# Exploring a minibinder for a YcfA family protein

The target is a YcfA family protein from the Microgenomates group, possibly a single domain of it: MGKLSNIRTANAVKAFEEAGFVKISQVGSHIKMRRTTQESKVQTIIIPNHKTLKEGTLRNGILRPIFMTTKEFIDLLER

The starting design is a 76-residue minibinder: GPKSPAEKLIEANFALIPANPDIPDEEEGKFYYALNVLATALDQGEDDAVVLAKAKAVEVELKAYVAKVKKEVARQ

Predicted structure:
């Protein structure tokens, strides 16, 4: 069971790309990504473009709204 | 063309976030949670009432963040 501490933002973006998210824009120090799920629902995430993501921001602020578990995210990071 | 209400709200909140990179993890997480729930609701075209409720949640978390920063600055 992997920890979400010290995840580099660039690696999180690649993991979200593996999950079907596409980068829509980068406005100032934020990255906006969007995907359409198999149920034809749009999901949008806004990610702070810092060097690393705070664990609580990643877990609670980003993964939770898209219903992605820690395990799913770590599996995407390892691809 | 003019920015949508969603884009304006997101940009306003982005401007606050870069200015305070040392936001405590708990407050930053609550703010990004509310923001990301709103961003999806806007892009899914949910009703105005649902969007307004989610926008109010973003406002609550932003106000909590601003209060925490003001308290921390005053302590220093």
């Amino acid at each position: 069971m992997g920890k979400l501490s010290n995840i580099r933002t660039a690696n999180a973006v690649k993991a979200f790309e593996e999950a079907g998210f596409v980068k829509i824009s980068q406005v100032g120090s934020h990255i906006k990504m969007r995907r359409t799920t198999q149920e034809s629902k749009v999901q949008t995430i806004i990610i702070p473009n810092h060097k690393t993501l705070k664990e609580g921001t990643l877990r609670n602020g980003i993964l939770r709204p898209i219903f992605m578990t820690t395990k799913e995210f770590i599996d995407l990071l390892e691809r | 063309g003019p920015k949508s209400p969603a884009e304006k709200l997101i940009e306003a909140n982005f401007a606050l976030i870069p200015a305070n990179p040392d936001i405590p993890d708990e407050e930053e997480g609550k703010f990004y949670y509310a923001l990301n729930v709103l961003a999806t609701a806007l892009d899914q075209g949910e009703d105005d009432a649902v969007v307004l409720a989610k926008a109010k949640a973003v406002e609550v978390e932003l106000k909590a963040y601003v209060a925490k920063v003001k308290k921390e600055v005053a302590r220093q």

The site spans the target's strand residues H30, R34 and V42 to I46, the loop residue K54, a helix around T57 and G61, and the loop holding R64 and P65. The binder meets it mainly through helix 2, with help from helix 1. Every structure here is computed, and each reported effect rests on a model's assessment of the interface, with nothing measured.

## F14→Y, E28→Q and Q44→R

What follows from adding a hydroxyl in helix 1 and shifting the charge of helix 2?

Result: Predicted binding is stronger, making this mutant the best design so far. Binder R44 keeps a hydrogen bond to the target's V42 backbone and now also reaches target K41. Y14 still rests against target H30 and I46, while Q28 gives up glutamate's salt bridge to target K54 and hydrogen bond to T57. No single mutation can be credited.

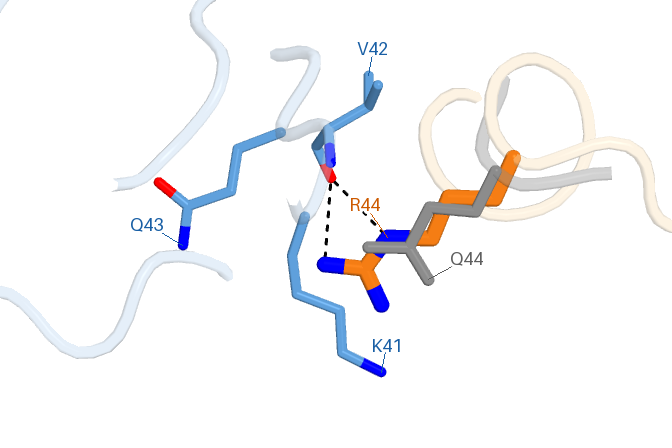
Q44→R beside target K41, V42 and Q43, with the old side chain gray, the new one orange and target residues blue. Here and below, any dashes link polar atoms that lie close in one sampled model; the text counts only contacts that most of the models share.

## D25→E

Does a longer acid suit the start of helix 2?

Result: The modelled interface deteriorates sharply. Like aspartate, glutamate touches target K54 and G56 and hydrogen-bonds to the E55 and G56 backbone. Elsewhere, binder I23 loses its backbone bond to target K54, while binder D43 gains a salt bridge to target K32. These shifts hardly explain so large a loss.

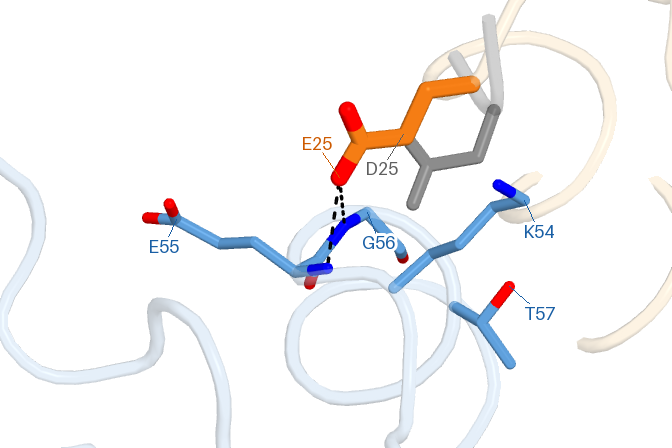
D25→E beside target K54, E55, G56 and T57.

## Y33→F

Does this helix 2 ring need its hydroxyl?

Result: Removing it is predicted to be neutral, and tyrosine stays. Phenylalanine still lies against target R64 and P65 and adds N60, suggesting that the ring does the work.

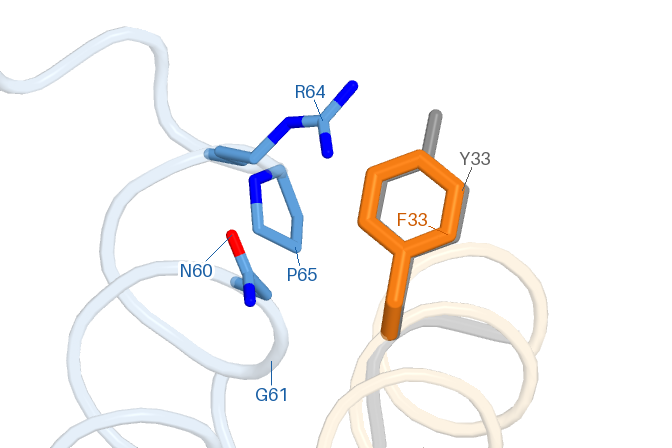
Y33→F beside target N60, R64 and P65.

## P18→Y

What happens when tyrosine replaces a proline in helix 1?

Result: The mutation is predicted to be beneficial and joins the best design so far. Proline made no lasting contact, whereas tyrosine settles against target S29, H30 and H50. Binder D25 also gains hydrogen bonds to target T57. Either the new contacts or a backbone freed from proline could be responsible.

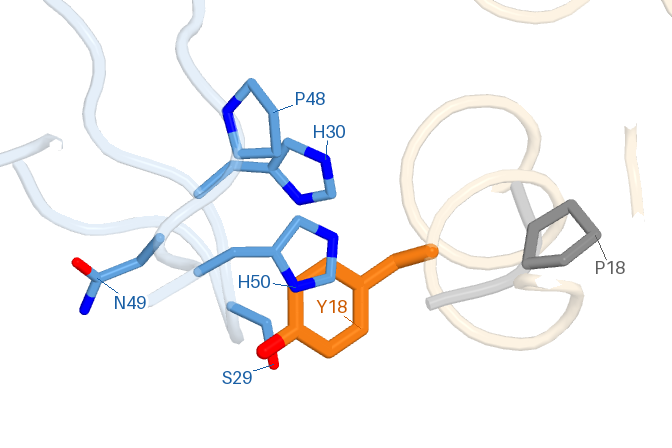
P18→Y beside target S29, H30 and H50.

## N13→L, Y18→G and Q28→D

How do leucine and glycine in helix 1 fare alongside an acid in helix 2?

Result: Predicted binding is weaker, and the mutant is dropped. Glycine loses the ring's contacts with target S29, H30 and H50, and D28 loses glutamine's faint touch on target K54 and T57. Binder position 13 has no stable contact either way. The blame cannot be assigned from this mutant alone.

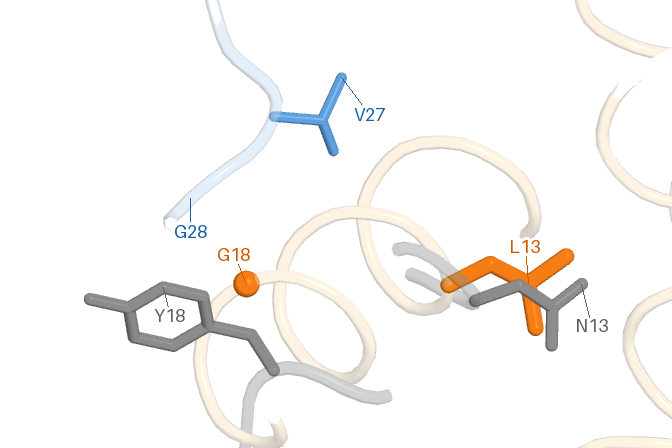
Y18→G and N13→L near target V27 and G28, with the old binder laid onto the new pose.

## Y18→L

Can leucine stand in for the ring?

Result: This brings a large predicted loss. Leucine reaches target S29 and H50 but misses H30, and binder D25 loses a hydrogen bond to target T57. A branched side chain may fit poorly where a flat ring sits comfortably.

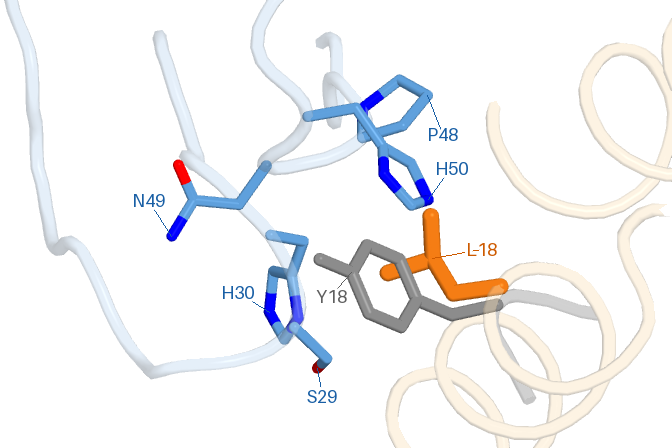
Y18→L beside target S29, H30 and H50.

## Y18→G

What about removing this side chain with no other change?

Result: Glycine is predicted to be harmless, though it is not adopted. The contacts with target S29, H30 and H50 vanish, so leucine's problem is probably poor fit rather than missing contacts. The earlier triple mutant's loss now points toward N13→L, Q28→D or the combination.

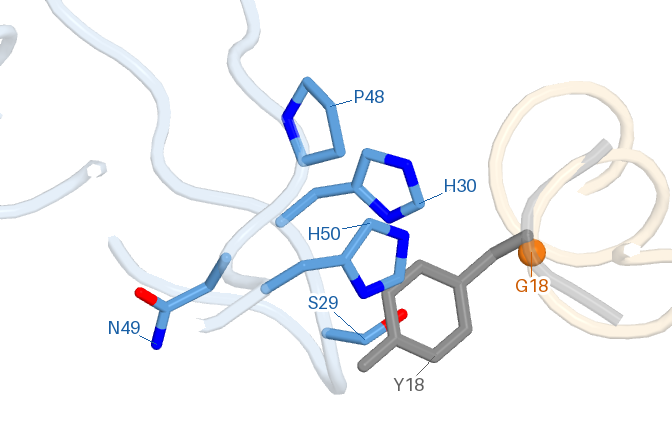
Y18→G beside target S29, H30 and H50.

## Y14→F

What does restoring the original phenylalanine in helix 1 do?

Result: The modelled interface improves, giving a new best design so far. Both rings contact target H30 and I46, but binder Y18 now hydrogen-bonds to the target's N49 backbone, and binder Q28 to target K54 and T57. A plain ring may seat better beside the nonpolar I46. The first mutant's gain therefore probably came from E28→Q, Q44→R or both.

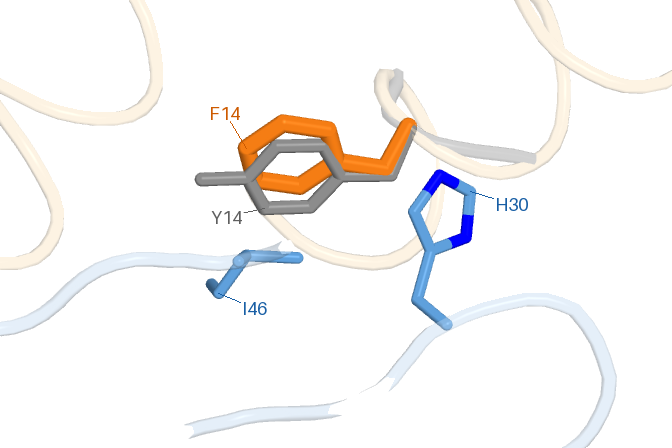
Y14→F beside target H30 and I46.

## K3→E

Does reversing a charge in the N-terminal loop matter?

Result: Predicted binding is about the same, so lysine stays. It only grazes target V27, and glutamate makes no steady contact. Binder Y18 loses its bond to target N49, and binder D43 its salt bridge to target K32, at no evident cost.

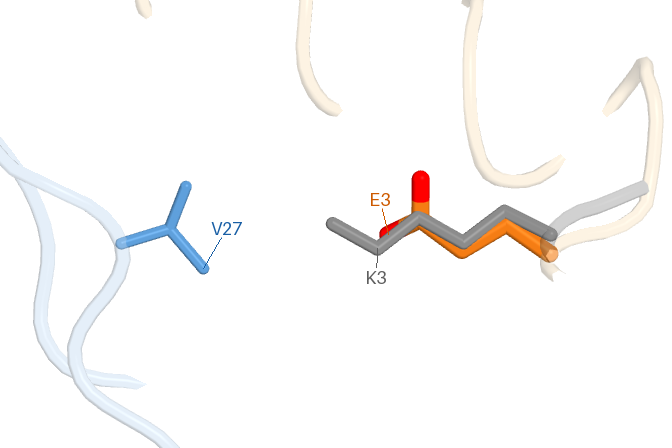
K3→E near target V27.

## I23→Y, N36→H and R44→E

Can the binder take a ring in its loop, another in helix 2 and a charge reversal?

Result: The set is predicted to be severely harmful. The model cannot place this mutant reliably, so its contacts are unknown. Binder N36 had hydrogen-bonded to the target's I46 and G61 backbone, which histidine may be unable to match. E44 would also put an acid near target K41, and Y23 replaces a residue skimming target K54. Their effects cannot be separated.

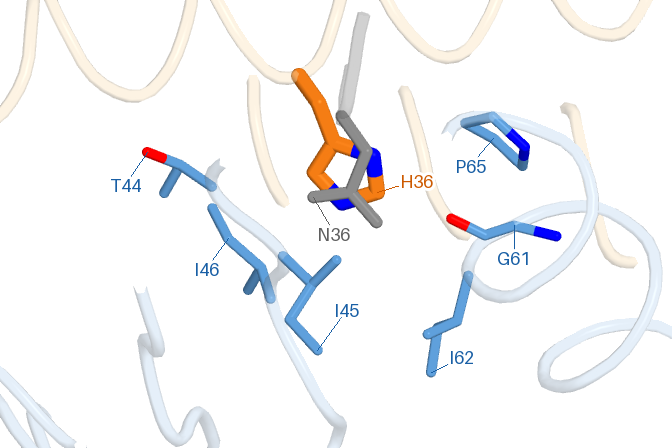
N36→H among target I45, I46, G61 and P65.

## P21→Y, A39→K and D43→E

Is there room for larger residues in the loop and along helix 2?

Result: Predicted binding is far weaker, again without a trustworthy pose. Binder A39 sat against target T44, where lysine might be crowded. A longer acid could disturb binder D43's salt bridges to target K32 and R34, while P21 only brushed target K54. The cause remains open.

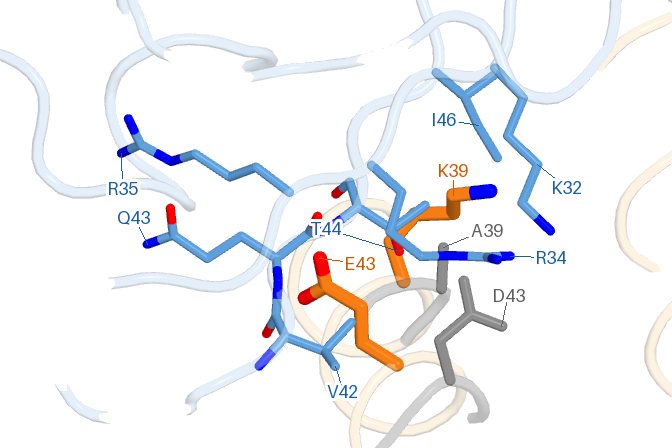
D43→E and A39→K near target K32, R34 and T44, with the mutant laid onto the earlier design's pose.

## E7→Q

Does helix 1 need this negative charge?

Result: The change is predicted to be neutral and is not kept. A salt bridge to target K32 fades to a glancing contact, and binder Y18 and Q28 lose hydrogen bonds. These polar links appear dispensable.

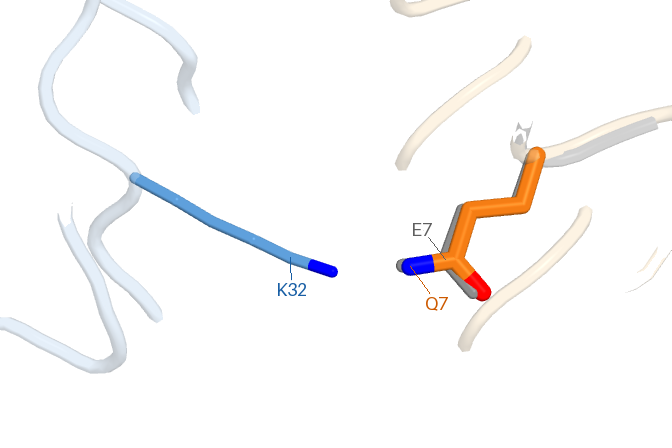
E7→Q beside target K32.

## Q28→K

How does a positive charge fare here in helix 2?

Result: The modelled interface is no better or worse, and glutamine stays. Lysine loses the hydrogen bonds to target K54 and T57 and only skims T57, again suggesting that those bonds contribute little.

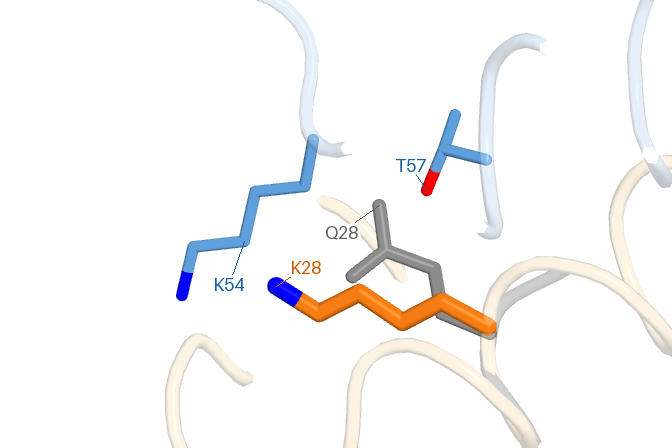
Q28→K beside target K54 and T57.

## D43→Y

Can a ring replace the acid late in helix 2?

Result: Tyrosine is predicted to be deleterious. It leans against target R34 and V42 but forfeits the salt bridges to K32 and R34 and the hydrogen bond to T44. This basic patch seems to prefer a negative partner.

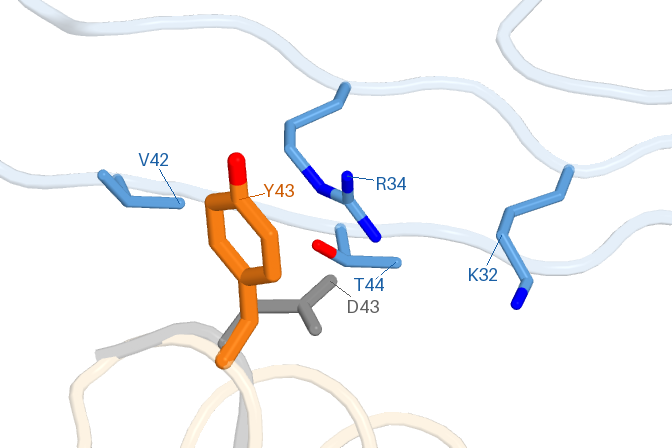
D43→Y beside target K32, R34, V42 and T44.

## K3→Y, G29→S and Y32→T

What if the N-terminal loop gains a ring while helix 2 takes serine and threonine?

Result: The predicted loss is large. Binder T32 keeps contact with target T57 and G61 but loses tyrosine's hydrogen bond to H30 and its packing against H30 and P48. Binder S29 adds hydrogen bonds to target G56 and T57, and Y3 finds no partner. The missing ring is a plausible cause, but it is not isolated.

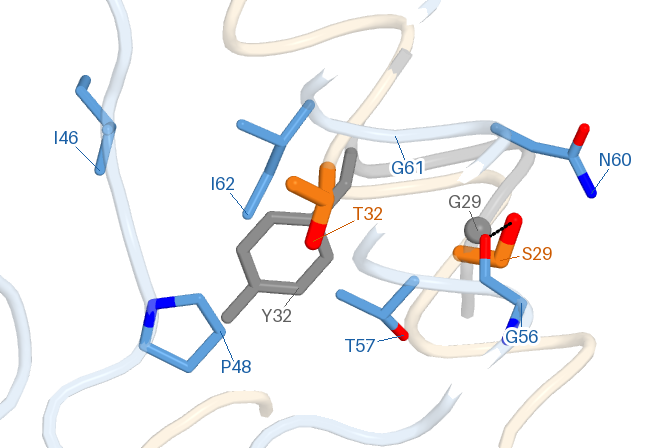
Y32→T and G29→S near target P48, G56, T57 and G61.

## K3→E, Y33→F and R44→S

What happens when two earlier mutations are combined with serine late in helix 2?

Result: Together they are predicted to be harmless, and none is carried forward. Binder F33 retains target R64 and P65, while E3 makes no contact. Binder S44 loses arginine's packing against target K41 and V42 but keeps the bond to the V42 backbone, so length seems optional here.

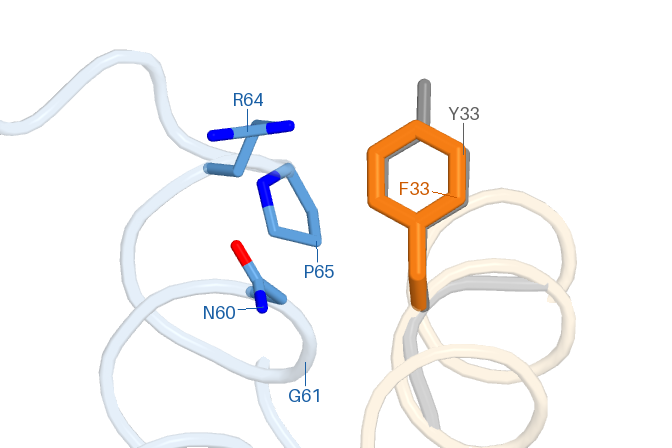
Y33→F beside target N60, R64 and P65.

## N36→Y

Will the middle of helix 2 accept tyrosine?

Result: The modelled interface deteriorates drastically, leaving no dependable pose. Asparagine fits against target I45 and P65 while hydrogen-bonding to the I46 and G61 backbone. A ring is probably too bulky for that space, which would also fit the histidine mutant's outcome.

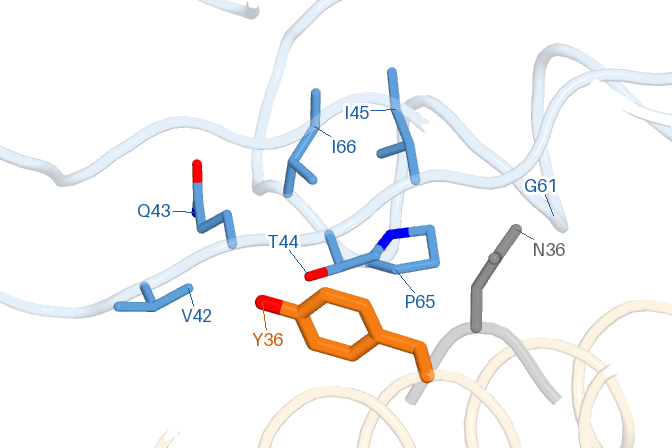
N36→Y among target T44, I45, G61 and P65.

## What this target wants

The best design overall comes from the Y14→F step and differs from the start by P18→Y, E28→Q and Q44→R. Its interface is confidently modelled, and its predicted binding is far stronger than the start's: GPKSPAEKLIEANFALIYANPDIPDEEQGKFYYALNVLATALDRGEDDAVVLAKAKAVEVELKAYVAKVKKEVARQ

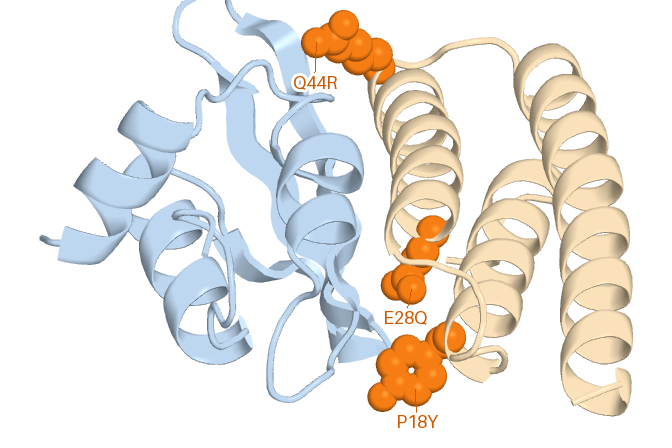
The final complex, with the target pale blue, the binder pale orange and side chains that differ from the start as orange spheres.

The predictions favor compact polar residues along binder helix 2: D25 at the target's G56 and T57, N36 bonding to the I46 and G61 backbone, and D43 facing K32 and R34. Binder Y32 and a small A39 also look worth keeping, though they were changed only in combinations.

Rings suit the surrounding surface. The predictions favor binder F14 against target H30 and I46, tyrosine over proline at binder position 18 (glycine is also tolerated), and either tyrosine or phenylalanine at 33 against target R64 and P65. Binder positions 3, 7, 28 and 44 allow some variety. The binder changes predicted to hurt on their own, and so best avoided, are tyrosine at 14, leucine at 18, glutamate at 25, and tyrosine at 36 or 43.